Target, an N-acetyltransferase domain-containing protein from Hyphomicrobiales: MTKILETERLTLRTFKAADAPLVAEYVGNWNVCSMLSRVPYPYTREMADQWIAGHAASPDITCAIDFEDAFVGCIGQDQEFGYWLAEPFWGKGIMTEAARAFVSFLFEEKGMHDLASGYKKDNTASGAVLQKCGFEVAGEGTLFCLAQDKQIERWEVTTNRHIWEKVRKDW

Starting design, a 70-residue minibinder: MKRAFLTAEELLEAIEESEGEIDEKALKRLAFNALQGSENIKEWQEVYEILKEVSEEKGFNVYIIAYGIF

Predicted starting complex, target first:
Amino acid sequence: MTKILETERLTLRTFKAADAPLVAEYVGNWNVCSMLSRVPYPYTREMADQWIAGHAASPDITCAIDFEDAFVGCIGQDQEFGYWLAEPFWGKGIMTEAARAFVSFLFEEKGMHDLASGYKKDNTASGAVLQKCGFEVAGEGTLFCLAQDKQIERWEVTTNRHIWEKVRKDW
Amino acid sequence: MKRAFLTAEELLEAIEESEGEIDEKALKRLAFNALQGSENIKEWQEVYEILKEVSEEKGFNVYIIAYGIF
């Protein structure tokens, strides 16, 4: 386990095998799972174990989020910028704090020039986080929500280093 | 602009056309496209099984994309 960055309240770090029970519990919560696209439901402990074990060989950046020494969520960059937060920790500004720090890390330390993401049109909380990080609507599309077994409409959003440099002044 | 995603059949064809030379990064890109384009659980399962079989054969971990939690 390696610390990647810290914020006022948060530590972003690599995942460890011991995280798997809480990953399974948090993601296995329908209110979390149904807002994700590629997550099977029910989400099992074995799936969490396999997912965590796979990170060691992956070039993608996936961070566990600790809030006050408790593991609470995930943020990462693979094909898209993505995240989730355990339901008990919603509404505390945690994901905005994590996302702003992680976006800065991606632009400053990883040399990214632009980022892409998306959110289900009815997931306005996720949209608000992305907007606060400088993402702007670039279009719309669909995604397959595995937990709900259907295609859903989503906003497609992008940001870039130029936008980030402007908006970070207020962070 | 909507672009057709890879079906399970097209994913398999792309893998077979590589004649065993597909690397993990390339397979991951194809996998992401096909998983995102699934229209139901049955199609998702077909893609997943292809990815798992290829990943196990080559020692890759690409199938964990099917457990993506973003």

The site spans target helices, strands and loops. The binder's C-terminal I69 and F70 lie against target W51, C74 and G82, while its S38, I41 and W44 meet the target stretch from F144 to Q151. Binder K28 forms a salt bridge with target D60. All structures and binding outcomes here are predictions, with no measurements behind them.

The first round tests S38→H + Y67→F, and predicted binding is reduced. Binder S38 rests against target F144 and shares a backbone hydrogen bond with Q151; binder Y67 touches target P40 and M47 and hydrogen-bonds to Q50. Histidine may crowd the first spot, and phenylalanine lacks the hydroxyl, but the variant has no reliable pose to show which matters. The starting design remains the current lead.

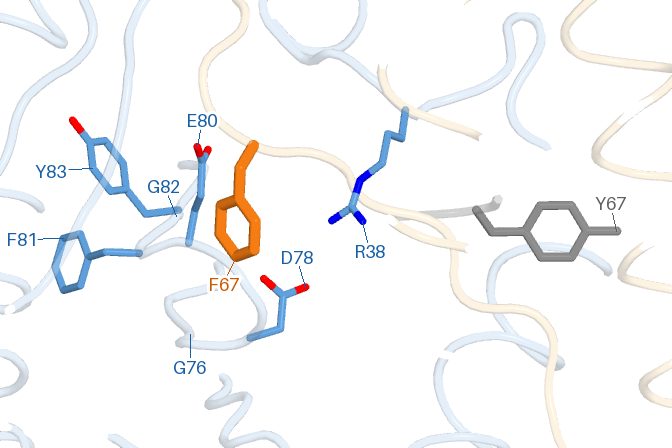
Y67→F laid onto the earlier pose near target R38, D78 and G82, with the old side chain gray, the new one orange and target residues blue. The close-ups each come from a single predicted structure, whose polar contacts are dashed; only those that persist from model to model count as bonds in the text.

With N40→Y + Y63→F, predicted affinity falls. Binder N40 only grazes target F144 and D149, as binder Y63 does target Q50. Such faint contacts do not explain the loss, and the model cannot place the variant with confidence. Neither mutation is kept.

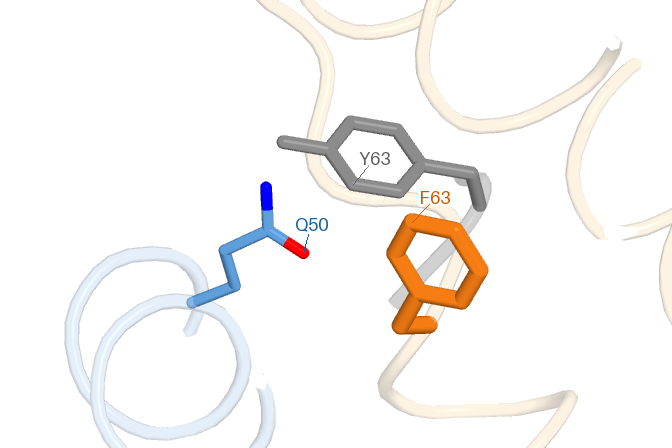
Y63→F beside target Q50.

Q36→L + Y67→E is less likely to bind, by the model. Binder Q36 sits at the fringe of target T142, F144, Q151 and R154, and leucine removes its polar amide. Glutamate puts a charge where the Y67 ring meets nonpolar target P40 and M47. Either could be costly, and no dependable pose emerges. The current lead stands.

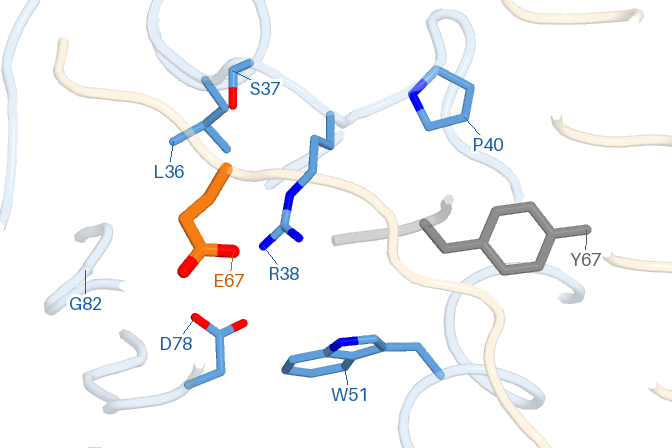
Y67→E laid onto the earlier pose near target R38, P40 and W51.

F70→I, on its own, improves predicted binding greatly. The terminal phenylalanine touches target C74, I75, G76 and G82; isoleucine retains only G82. Elsewhere, binder Q36 gains contact with target L143, Y63 with target Q50, and I64 with target H55. Binder K28 loses a hydrogen bond to target S58, and Y67 loses its links to target M47 and Q50. The smaller, branched side chain plausibly lets the whole binder settle differently, which would outweigh the lost contacts. This becomes the current lead.

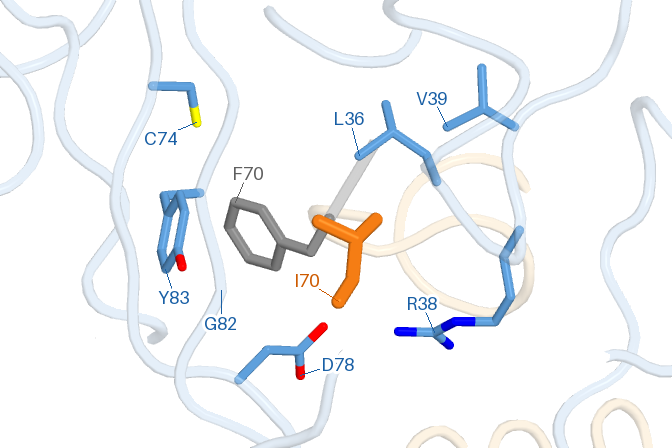
F70→I among target V39, C74, G82 and Y83.

Predicted affinity rises with Q36→H + G68→S. Binder H36, in helix 2, preserves glutamine's contact with target L143 and its backbone pairing with F144. It adds packing against target R38, a hydrogen bond to S37 and a backbone hydrogen bond with Q151. A flat ring that can also hydrogen-bond seems suited to this mixed surface. At binder position 68, a backbone hydrogen bond to target W51 gives way to one with R38. Binder F5 also reaches target L143, and I69 reaches target V27. Credit cannot be divided, and both mutations enter the current lead.

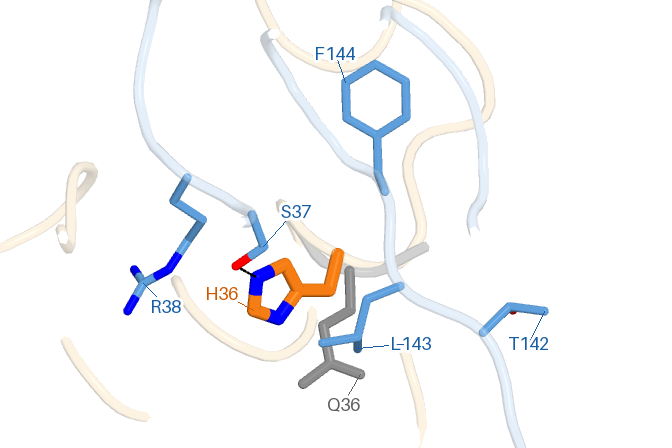
Q36→H with target S37, R38, L143 and F144.

K28→S + I41→H is computed to be strongly unfavorable, and is dropped. Serine cannot replace binder K28's salt bridge to target D60. Binder I41, in helix 3, lies against target D149 and shares a backbone hydrogen bond with it, an arrangement histidine may disturb. Without a credible pose, both explanations are tentative.

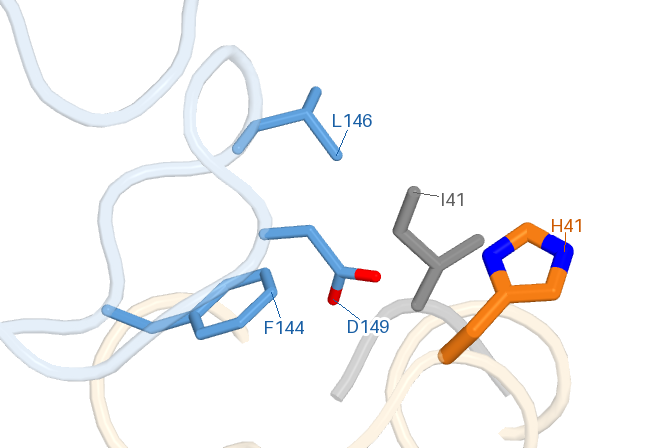
I41→H laid onto the earlier pose near target F144, L146 and D149.

For R3→P + H36→L, predicted binding is sharply reduced. Binder R3 merely brushes target E80, so suspicion falls more on position 36, where leucine cannot reproduce histidine's hydrogen bond to target S37. Both variants carrying L36 lack a trustworthy pose, though each has a second mutation. The current lead is retained.

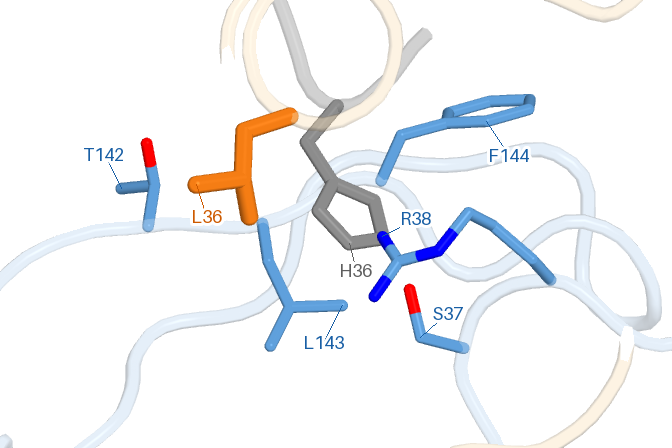
H36→L near target S37, R38, L143 and F144.

The next round, E39→D + S68→E, makes the design much less likely to bind, by the model. Binder E39 has only marginal contact with target F144 and Q151. Binder S68 pairs its backbone with that of target R38, and a long, charged glutamate may not fit where glycine and serine do. The placement is too uncertain to check this, and the pair is discarded.

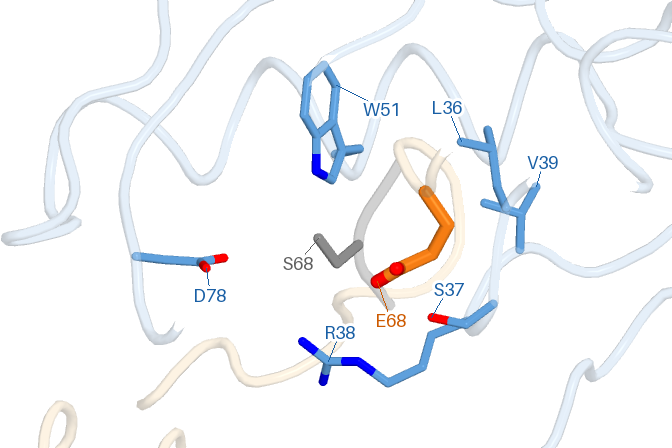
S68→E laid onto the earlier pose near target R38, W51 and D78.

Predicted affinity falls steeply with R3→W + E24→L. Binder R3 and E24 hardly reach target E80 and A57, respectively. Two charged residues become hydrophobic, but the old contacts offer no explanation and the new pose is unresolved. The current lead holds.

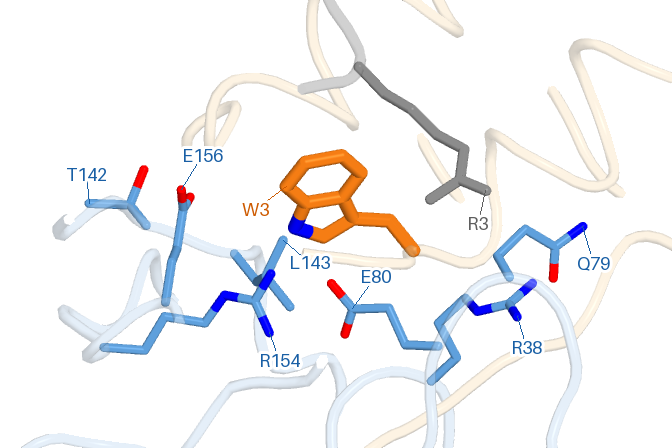
R3→W laid onto the earlier pose near target E80, L143 and R154.

L35→F + Y63→W is computed to be unfavorable. Binder F35 meets target R38 as leucine does, and W63 adds target M47 to the existing Q50 contact. However, binder F5 leaves target L143, I64 leaves target W51, and A66 loses a backbone hydrogen bond to target R38. The larger rings may gain local contact by displacing other parts of the binder. Neither is carried forward.

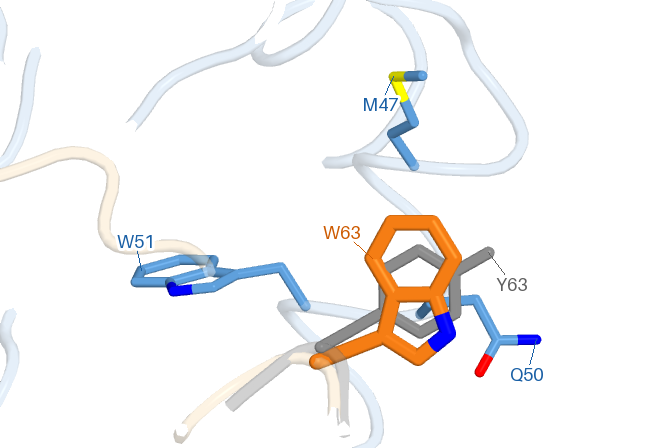
Y63→W against target M47, Q50 and W51.

With S38→M + E39→I, predicted binding is greatly reduced, so the current lead stays. Binder S38 fits against target F144 and Q151, with E39 at the edge of the same pair. No convincing pose is found. Histidine and methionine at position 38 both appear in losing pairs, suggesting, without isolating the cause, that this loop needs a small residue.

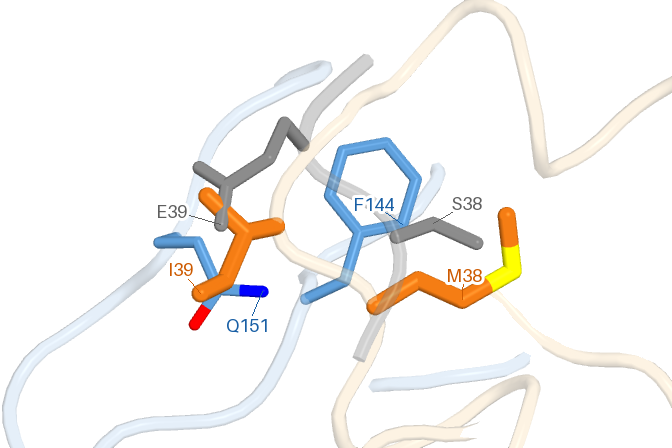
S38→M + E39→I laid onto the earlier pose near target F144 and Q151.

F5→S + F32→K brings a large fall in predicted affinity and is set aside. Two binder rings go at once: F5 from target L143, and F32 from target Q79 and E80. Lysine could in principle pair with E80, but no well-defined complex appears. Lost packing, at the interface or within the binder, is a reasonable guess.

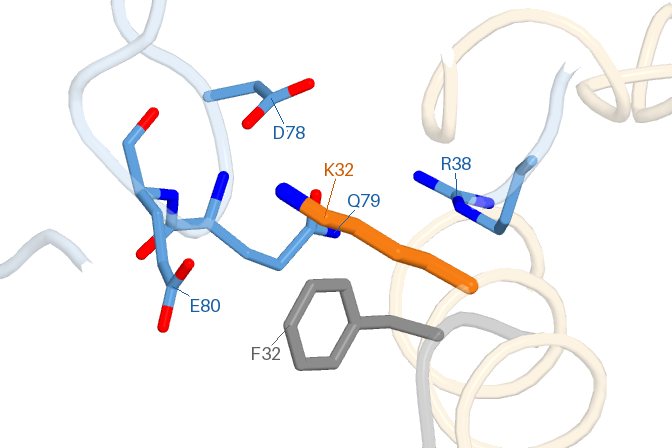
F32→K laid onto the earlier pose near target R38, Q79 and E80.

F32→S + I41→F is also far less likely to bind, by the model, and is not kept. Serine removes the broad surface that binder F32 offers target Q79 and E80, while phenylalanine adds bulk beside target D149. The pose is again uncertain. The results fit a need for a ring at 32 or for an aliphatic residue at 41, but neither position is tested alone.

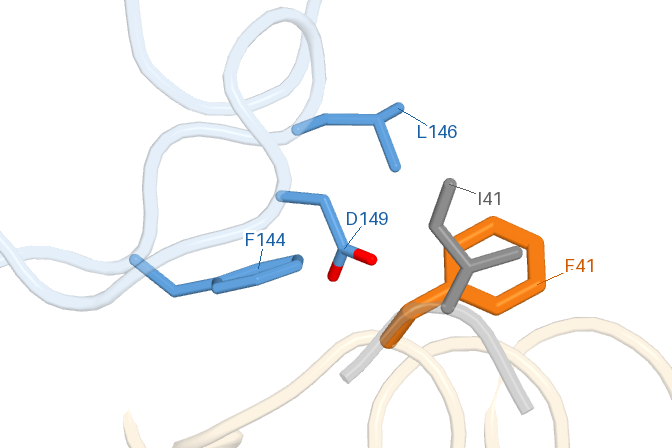
I41→F near target F144, L146 and D149.

A66→V + I69→L improves predicted binding. Binder L69 keeps isoleucine's contacts with target V27, V39, Y43 and W51, and its backbone hydrogen bond to W84, though it no longer packs against that ring. V66 only skims target R38, and the backbone hydrogen bonds from binder positions 66 and 68 to that residue disappear. Meanwhile binder K28 gains a salt bridge to target D78, and Y63 and Y67 reach target M47. Leucine's different branching may suit the hydrophobic pocket, although valine could equally drive the shift. Both join the current lead.

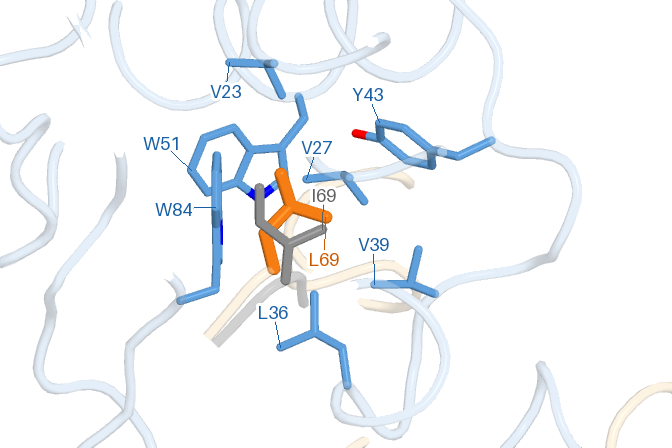
I69→L among target V27, V39, Y43, W51 and W84.

R3→I + R29→H is computed to be favorable. Binder R3 has no persistent target contact in the current lead, whereas I3 nestles against target L143 and R154, as binder F5 lets go of L143. Binder H29 keeps arginine's contact with target Q79 and adds a hydrogen bond to it. Since proline and tryptophan at position 3 occur in losing pairs, any benefit there probably depends on isoleucine's shape rather than just removing charge. The two mutations are carried forward together.

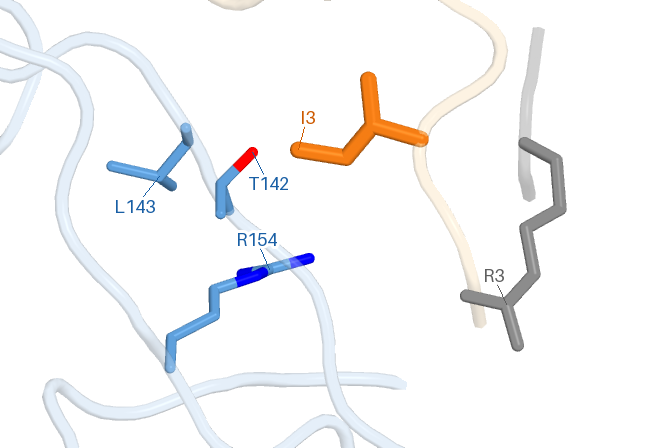
R3→I with target T142, L143 and R154, the old binder laid onto the new pose.

Predicted affinity drops heavily with L35→S + Y67→E. Binder L35 lies along target R38, and Y67 now touches target P40 and L146. Both replacements give up nonpolar surface, a plausible cause, though the variant cannot be placed reliably. The current lead stays in place.

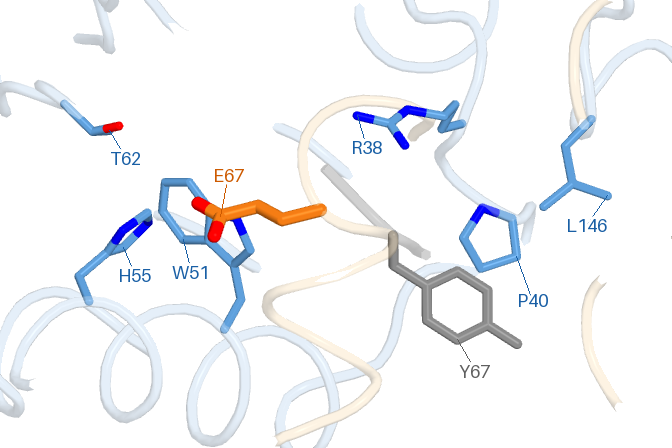
Y67→E laid onto the earlier pose near target R38, P40 and L146.

The best design overall carries R3→I + R29→H + Q36→H + A66→V + G68→S + I69→L + F70→I. Its interface is modelled with confidence, and its predicted binding is far better than that of the start.

Final sequence: MKIAFLTAEELLEAIEESEGEIDEKALKHLAFNALHGSENIKEWQEVYEILKEVSEEKGFNVYIIVYSLI

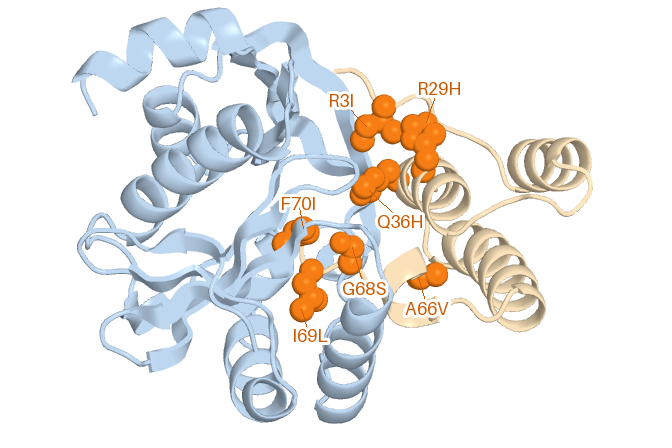
The whole final complex, with the target pale blue, the binder pale orange and side chains that differ from the start as orange spheres.

Against this target, the predictions favor an aliphatic C-terminal anchor: leucine at binder position 69 among target V27, V39, Y43 and W51, and isoleucine at 70 beside target C74, G76 and G82. Only the preference for isoleucine over phenylalanine at 70 is isolated by a single mutation. Just before this anchor, they favor tyrosine at 67 against target P40 and L146, and a small serine at 68, which finally hydrogen-bonds to target R38.

Along binder helix 2, the models favor lysine at 28 for target D60 and D78, histidine at 29 for target Q79, phenylalanine at 32 for target Q79 and E80, leucine at 35 for target R38, and histidine at 36 to link target S37, R38 and L143. Binder I3, S38, I41 and W44 cover the target surface from L143 to R154, while Y63 and I64 rest on the target helix from M47 to H55.

On the evidence of paired mutations, the predictions argue against leucine at binder position 36, larger residues at 38, rings at 41, glutamate at 67 or 68, and replacing K28 or F32. Extra bulk at 35 and 63 together also fares worse: a gain in local contact helps little if the rest of the interface loses its fit.